# A minibinder at a tryptophan on a bacterial cytidylyltransferase

A tryptophan stands out among the alanines, valines and glycines of a surface patch on 2-C-methyl-D-erythritol 4-phosphate cytidylyltransferase from Pseudomonas paraeruginosa. This enzyme is the target of a helical minibinder of 76 residues. Every structure and outcome described here is a computed prediction, and none is an experimental measurement.

Target sequence: MTTSDLPAFWTVIPAAGVGSRMRADRPKQYLDLAGRTVIERTLDCFLEHPMLRGLVVCLAEDDPYWPGLDCAASRHVQRAAGGVERADSVLSGLLRLLELGARADDWVLVHDAARPNLTRGDLDRLLEELAEDPVGGLLAVPARDTLKRSDRDGRVSETIDRSVVWLAYTPQMFRLGALHRALADALVAGVAITDEASAMEWAGYAPKLVEGRADNLKITTPEDLLRLQRSFPH

Starting binder: SKAEKEAEQLKEIAARQLERAEENVPYGPKLKKNFLKNWKKVFRKLSPAKKKALLKALEEDDENFKELVEELKKLV

In silico complex, binder last:
């Protein structure tokens, strides 16, 4: 029973951002993707998973879109207040998980609200690869194109060795207590963090990279949304 | 003071990170190099009052923070 061999986990979805690069009339996680919202698609992979203990969505205080979604009524789904930055939202979500019975040594997956094409295969691979890891890690893909470094005038200063470069994706999977400490400490120190792994790195850990599919893309432009329409029938 | 309280928080964070880097084989040496680099970045962004308070707090535990203090003093 391969599914029962996977670790139990909790999920946090930071979803308080407005997605200004999309230039849409609503936050990008609430845009339509083949008949359902982006965020509904994003949550499906987790809500269908038998090892999920619970999921917290971090929302703006007066989010007018969330209450209208069927997933908002799911027994596995609770909300938390979003914060000023991603790290504040994730911290709020971790606190909410503790209120729901999560413990410091439980696994937490943090996943972007705008990554609706996470496959069950990638989720299971992440869980399996990290189940016995002392730190945790993240889904990522190797850089495939040649990478250039630019100078301040916009000219090439070097070609970067792409063989050791990866694009960071989500979910990112860490023990609740360690992640909470890393994020809190980074905020106290005024360190700019862009993802959960970067907070863990700053805290002195070396997260493990787990290769996943390149089509687990984050929707950041209208073109990204159009590309993903083909991945969802109807 | 507020600066002194923040300096003690930063010192506690630095102590945890340094202990982790020194004990975390095989990544220990690389993490210690990154530790110094990272704390220089943090230090550069602090106000003069916070810089003074942090150096004072770190100097109280010179046994553990000697190298860090030497590197941060170069940035004053």
């Amino acid at each position: 029973m391969t599914t029962s061999d996977l670790p139990a986990f909790w999920t946090v979805i930071p979803a308080a951002g407005v997605g200004s690069r999309m230039r849409a009339d609503r936050p990008k996680q609430y845009l339509d993707l083949a008949g359902r919202t982006v965020i509904e698609r994003t949550l499906d992979c987790f809500l269908e998973h038998p090892m999920l203990r619970g999921l917290v969505v971090c929302l703006a205080e007066d989010d007018p879109y969330w209450p209208g979604l069927d997933c908002a009524a799911s027994r596995h789904v609770q909300r938390a207040a979003g914060g000023v930055e991603r790290a504040d939202s994730v911290l709020s979500g971790l606190l909410r998980l503790l209120e729901l019975g999560a413990r410091a040594d439980d696994w937490v997956l943090v996943h972007d609200a705008a990554r609706p094409n996470l496959t069950r295969g990638d989720l299971d691979r992440l869980l399996e690869e990290l189940a016995e890891d002392p730190v945790g890690g993240l889904l990522a893909v190797p850089a495939r194109d040649t990478l250039k470094r630019s100078d301040r005038d916009g000219r090439v200063s070097e070609t970067i060795d792409r063989s050791v470069v990866w694009l960071a994706y989500t979910p990112q999977m860490f023990r609740l207590g360690a992640l909470h400490r890393a994020l809190a400490d980074a905020l106290v120190a005024g360190v700019a963090i862009t993802d959960e792994a970067s907070a863990m790195e700053w805290a002195g850990y070396a997260p493990k990279l787990v290769e996943g599919r390149a089509d687990n893309l984050k929707i950041t432009t209208p073109e990204d949304l159009l590309r993903l329409q083909r991945s969802f029938p109807h | 003071s507020k600066a002194e309280k923040e300096a003690e928080q930063l010192k506690e964070i630095a102590a945890r990170q340094l202990e982790r880097a020194e004990e975390n084989v095989p990544y220990g040496p690389k993490l210690k190099k990154n530790f110094l680099k990272n704390w220089k970045k943090v230090f550069r962004k602090l106000s003069p009052a916070k810089k003074k308070a942090l150096l004072k707090a770190l100097e109280e535990d010179d046994e553990n923070f000697k190298e860090l203090v030497e590197e941060l003093k170069k940035l004053v």

The tryptophan is the target's Trp202, which lies in a helix with Ala203, just before the loop of Gly204, Tyr205 and Ala206. Another target helix presents Arg181, Asp185, Val188 and Ala189. The binder meets this patch with helices 1 and 2. Each variant is made from the best design so far and compared with it.

## Trp202 and the surrounding binder scaffold

Is the variant with Q17H, L31E, N38H and V76Q an improvement over the starting design for binding the target?

Prediction: No, it's a step backward. In binder helix 1, His17 still rests against the target's Trp202 and Ala203 but lacks the hydrogen bond that Gln17 makes to the Trp202 backbone. In helix 2, His38 gains a bond to that backbone, while Glu31 gives up the leucine's contact with target Gly204. Position 76, at the binder's end, stays off the target. The lost contacts may outweigh the new one, though no single change can be blamed.

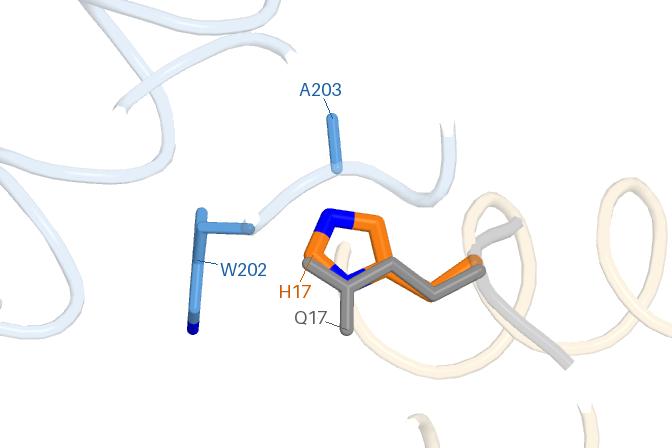
Close-up of Q17H, with the old side chain in gray, the new one in orange, and the target's Trp202 and Ala203 in blue. Dashes in these pictures mark polar contacts in a single prediction; the discussion ignores those that don't recur across predictions.

Suppose V69I is introduced into the binder. What happens to its binding?

Prediction: Probably little change at all. Position 69 lies in helix 4, where neither valine nor the slightly larger isoleucine makes lasting contact with the target. The starting design stays.

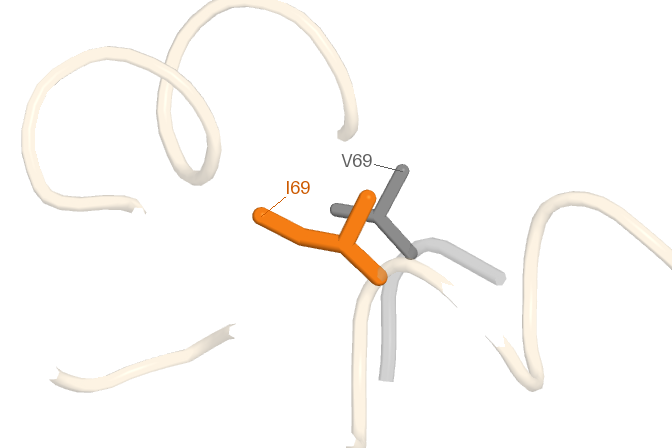
Close-up of V69I, with no target residue near enough to draw.

How does the K32F variant fare against the target, compared with the best design so far?

Prediction: It fares about equally. Neither lysine nor phenylalanine at this helix 2 position engages the target. The binder's Trp39 loses its contact with target Trp202, at no apparent cost. The change is not kept.

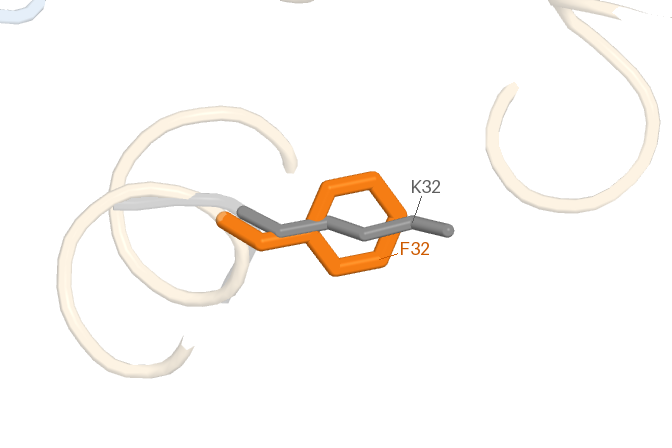
Close-up of K32F, with no target residue within drawing range.

Does the variant with E19Q and Y27H hold on to the target more tightly?

Prediction: Seemingly yes, by a slight margin. E19Q removes a negative charge from helix 1, and Y27H puts a smaller ring in the following loop. Neither position has steady contact with the target before or after, so the contacts do not explain the gain. Both changes are carried forward.

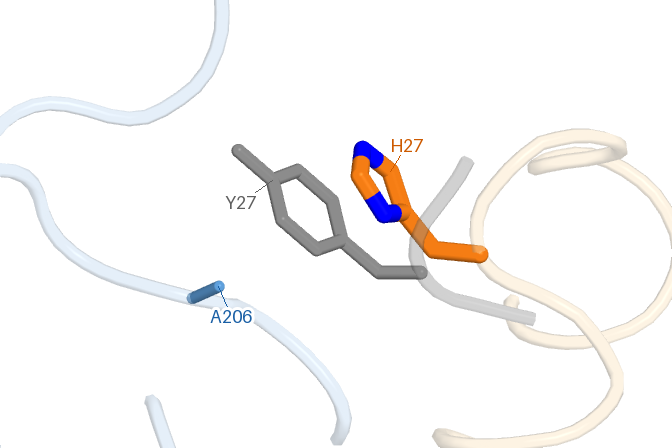
Close-up of Y27H with the target's Ala206.

## Helix 2 and its neighbors

Is the V42I variant an improvement over the best design so far?

Prediction: No, it's a step backward. Val42 in binder helix 2 only grazes the target's Ala189, Val191 and Trp202. Isoleucine settles against Val191 and Trp202, while the binder's Trp39 loses touch with Trp202. The added bulk may disturb the fit around the target's ring, so closer contact at one position need not help the whole. Val42 stays.

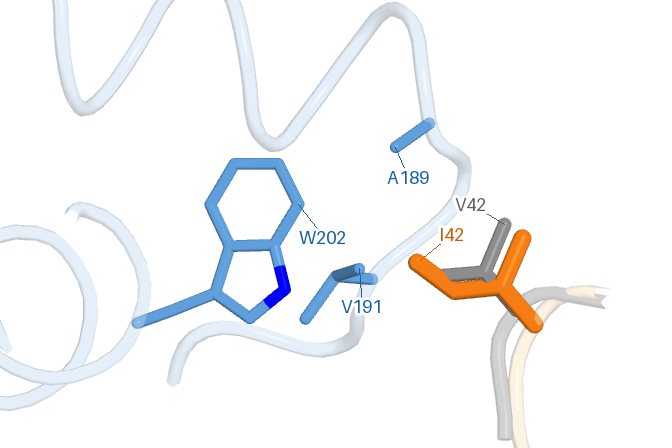
Close-up of V42I with the target's Ala189, Val191 and Trp202.

Suppose the binder receives W39M. What happens to its binding?

Prediction: It probably weakens. Trp39 in helix 2 lies against target Trp202, whereas methionine finds no steady partner. New contacts, from binder Arg20 to target Ala203 and from binder Lys45 to the backbone of target Gly190, do not compensate. Since K32F loses the same Trp202 contact without penalty, the large ring may also help hold the binder's own helices in place. Trp39 is retained.

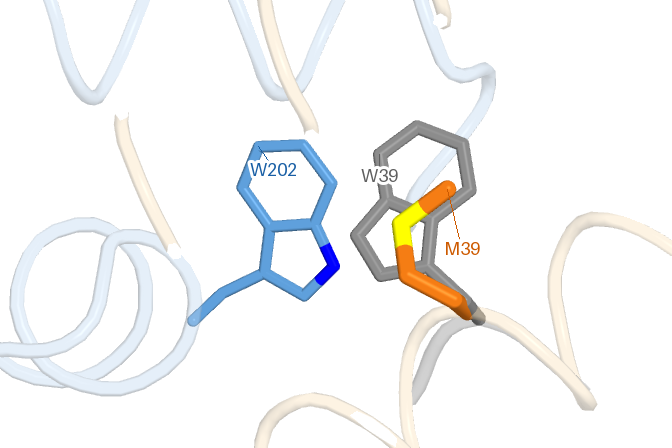
Close-up of W39M with the target's Trp202.

How does the P48I variant compare with the best design so far?

Prediction: It fares about equally. Position 48 in helix 3 stays clear of the target as either proline or isoleucine. The contact between binder Trp39 and target Trp202 again disappears without evident harm. The change is set aside.

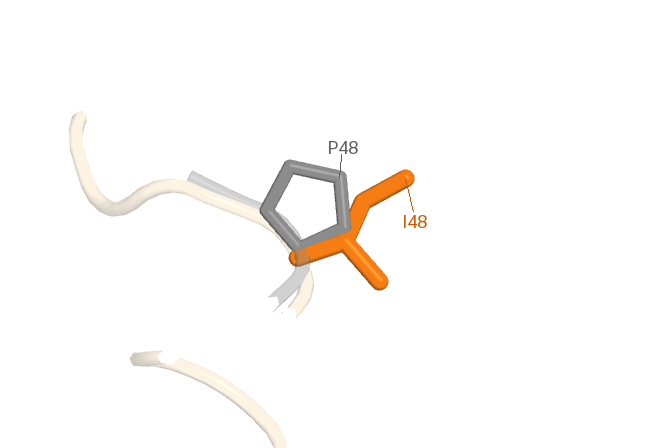
Close-up of P48I, with no target residue close enough to show.

Does the variant with Q17W and K45D grip the target more tightly?

Prediction: Seemingly not; its grip stays similar. In helix 1, Trp17 preserves the glutamine's hydrogen bond to the target's Trp202 backbone and leans on Trp202 as well as Ala203. In helix 2, Asp45 loses the lysine's faint contact with target Gly190. Elsewhere, binder Arg20 gains a salt bridge to target Asp185 and contact with Ala203, and binder Val25 reaches target Pro134, but binder Asn38 leaves Trp202. Gains and losses may cancel, and neither change is kept.

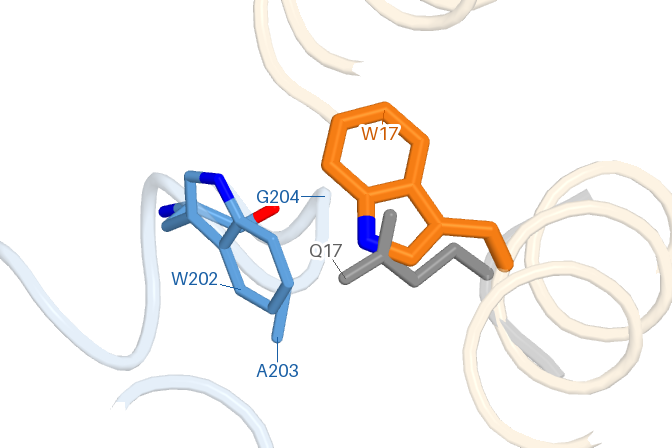
Close-up of Q17W with the target's Trp202, Ala203 and Gly204.

## Helix 1 along Arg181, Asp185 and Val188

Is the variant with K2D, L10I, R20K and V42I an improvement for binding the target?

Prediction: No, it's a large step backward. In helix 1, position 2 remains off the target, and Ile10 loses the leucine's contact with target Ala189. Lys20 lies against the target's Gly204 and Tyr205 but lacks the arginine's hydrogen bonds to Tyr205 and the Ala203 backbone. In helix 2, Ile42 again meets target Val191 and Trp202 as Trp39 loses contact. Binder His27 also reaches target Ala206. V42I is unfavorable alone, and the helix 1 losses plausibly add to its cost. None of these changes is kept.

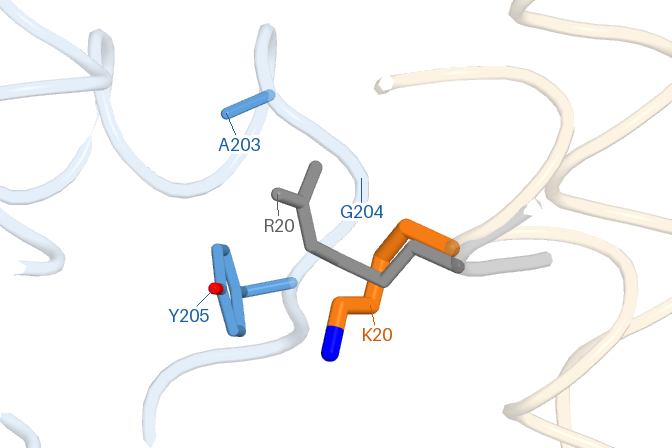
Close-up of R20K with the target's Ala203, Gly204 and Tyr205.

Suppose Q9K, I13A, R16K and L31G are introduced together. What happens to binding?

Prediction: It probably weakens a great deal. Beforehand, binder Gln9 rests on target Val188, and binder Ile13 fits among the target's Asp185, Val188 and Trp202. Binder Arg16 forms a salt bridge with Asp185, and Leu31 in helix 2 brushes target Gly204. The variant cannot be placed reliably on the target, so its contacts are unknown. Alanine may leave a hydrophobic gap, and glycine may loosen helix 2, but neither effect is isolated. The variant is dropped.

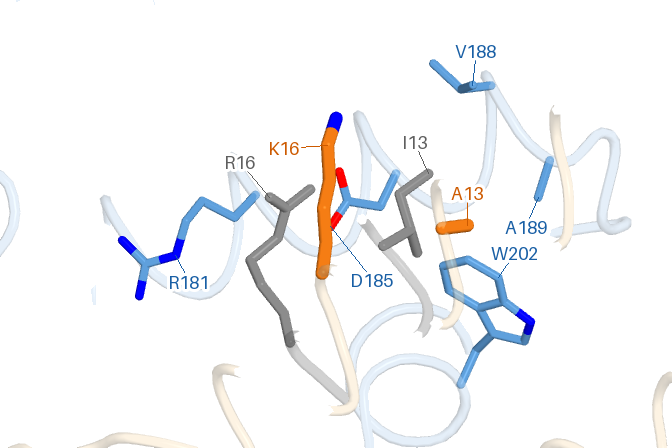
Close-up of I13A and R16K with the target's Arg181, Asp185, Val188, Ala189 and Trp202.

How does the variant with R16D and R20L fare against the target?

Prediction: It fares about as well as the best design so far. Binder Arg16 pairs with target Asp185 but also sits near the positive charge of target Arg181. Asp16 forms a salt bridge with Arg181 instead. One helical turn along, Leu20 rests on the target's Gly204 and Tyr205 without the arginine's hydrogen bonds. Binder His27 gains contact with target Ala206, and binder Lys45 bonds to the backbone of target Gly190. The target seems to offer position 16 a partner for either charge, though a gain at one position could mask a loss at the other. Both arginines stay for the next comparison.

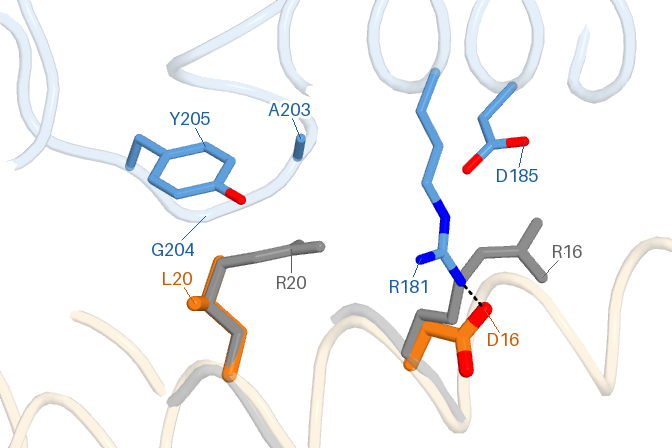
Close-up of R20L and R16D with the target's Arg181, Asp185, Ala203, Gly204 and Tyr205.

Does the Q9M variant hold the target more tightly?

Prediction: Seemingly not; its grip is much the same. In helix 1, methionine covers target Val188 as glutamine does, and binder Arg20 adds contact with target Ala203. The two side chains have similar reach, which may matter more here than polarity. Gln9 remains.

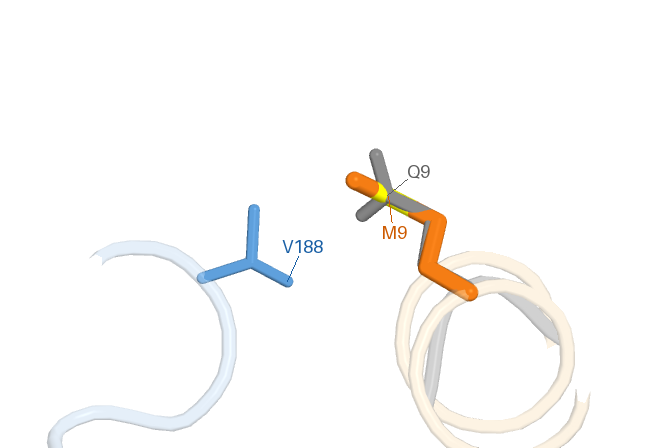
Close-up of Q9M with the target's Val188.

## Helix 1 and the loop at Gly204 and Tyr205

Is the R20N variant an improvement over the best design so far?

Prediction: Yes, an improvement. Asn20 in helix 1 keeps the arginine's hydrogen bonds to the target's Ala203 backbone and Tyr205, and it lies against Gly204 as well as Tyr205. Lysine and leucine reach those same loop residues but do not form the bonds. A short, neutral amide may suit this spot because it combines close fit with hydrogen bonding and has less flexibility to lose than arginine. R20N is carried forward.

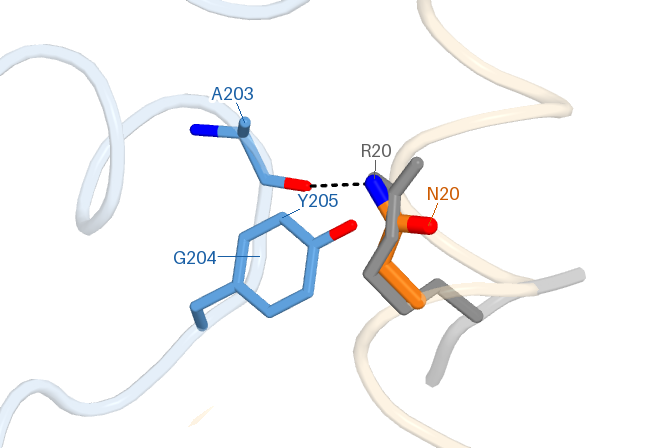
Close-up of R20N with the target's Ala203, Gly204 and Tyr205.

Suppose Q9V, R16Q, N20Y and N38L enter the binder. What happens to its binding?

Prediction: It probably weakens sharply. No dependable arrangement on the target emerges, so only the old contacts can guide an explanation. Valine has less reach than Gln9 toward target Val188, and neutral Gln16 cannot form the salt bridge with target Asp185. Tyrosine may be too bulky for the place Asn20 occupies by the target loop, and Leu38 replaces a helix 2 amide beside target Trp202. Any of these could contribute, and all are discarded.

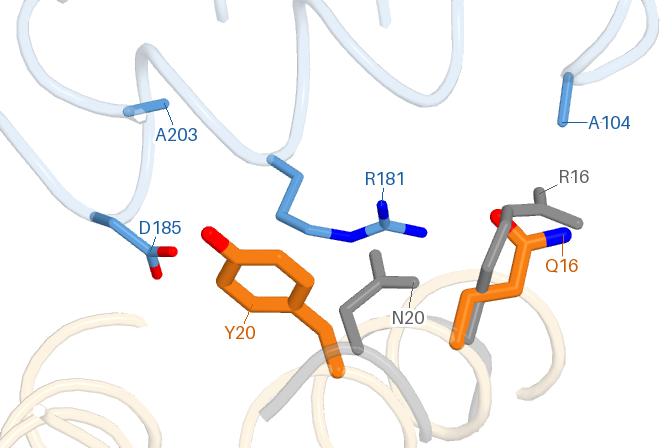
Close-up of N20Y and R16Q, with the old binder laid onto the new pose, showing the target's Ala104, Arg181, Asp185 and Ala203.

How does the A3V variant fare, compared with the best design so far?

Prediction: It fares about equally. Position 3, near the start of helix 1, has no lasting target contact in either form. A hydrogen bond appears between the backbones of binder Ala21 and target Gly204 without clear benefit, and the variant is not adopted.

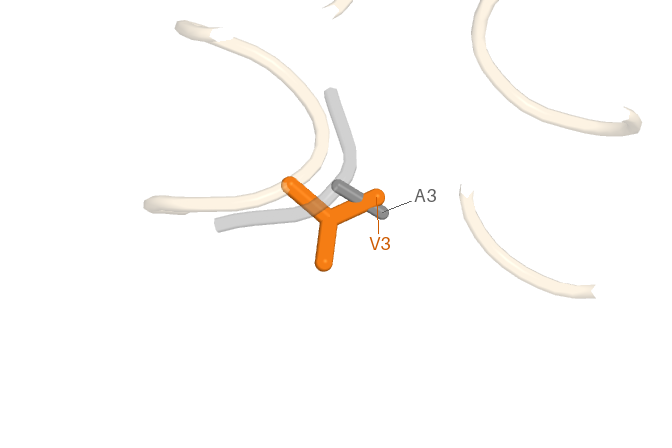
Close-up of A3V, with no target residue near enough to appear.

Does the variant with A3V, A21I, E22K and L46A hold on to the target more tightly?

Prediction: Seemingly yes. Ala21 in helix 1 only skims target Gly204, whereas isoleucine sits against it. Glycine has no side chain, so a larger nonpolar group can lie directly on its backbone. Binder positions 3 and 22 in helix 1 and position 46 in a loop have no steady target contact before or after. A21I offers the most visible explanation and A3V alone does little, but the gain belongs to the set. All four changes are kept.

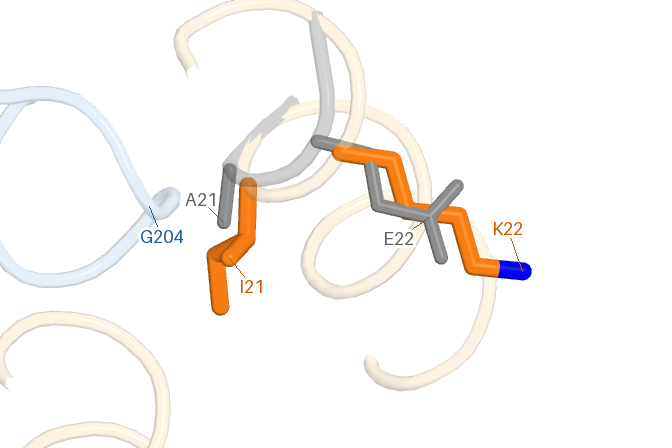
Close-up of A21I and E22K with the target's Gly204.

## The whole interface

This last variant is the best design overall, carrying A3V, E19Q, R20N, A21I, E22K, Y27H and L46A. It is predicted to bind far better than the starting design, and its interface is modelled with confidence.

Final binder: SKVEKEAEQLKEIAARQLQNIKENVPHGPKLKKNFLKNWKKVFRKASPAKKKALLKALEEDDENFKELVEELKKLV

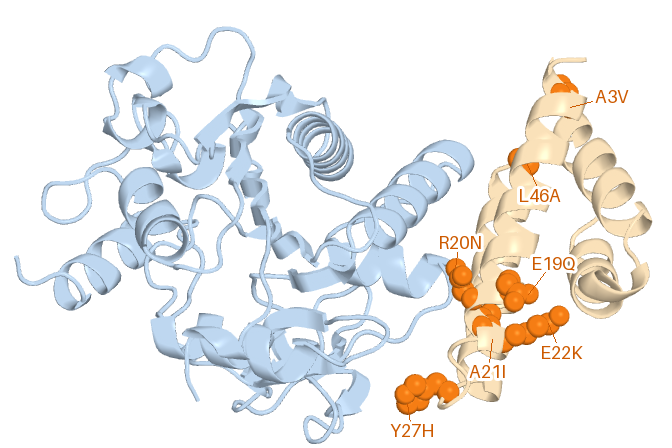
The final complex, with the target in pale blue, the binder in pale orange, and side chains that differ from the start as orange spheres.

The predictions favor a binder whose helix 1 carries most of the interface. Its Gln9, Leu10 and Ile13 cover the target's nonpolar Val188, Ala189 and Trp202, with methionine serving equally at position 9. Position 16 appears suited to a charged side chain that can pair with target Asp185 or Arg181. Position 17 appears suited to one that bonds to the Trp202 backbone, as glutamine and tryptophan do.

At the target's Ala203 to Tyr205, the clearest preference is for a compact hydrogen-bonding asparagine at binder position 20. Nearby, the favored design sets nonpolar Ile21 and Leu31 against target Gly204, His27 against target Ala206, and Asn38 against target Trp202.

The predictions also favor keeping the binder's Trp39 and Val42 over methionine and isoleucine, respectively, although neither is a steady contact in the final complex. They disfavor combinations that shrink Ile13 and Leu31, put a charge at position 31, or place lysine or tyrosine at position 20, though the cost of each of those changes alone remains unknown.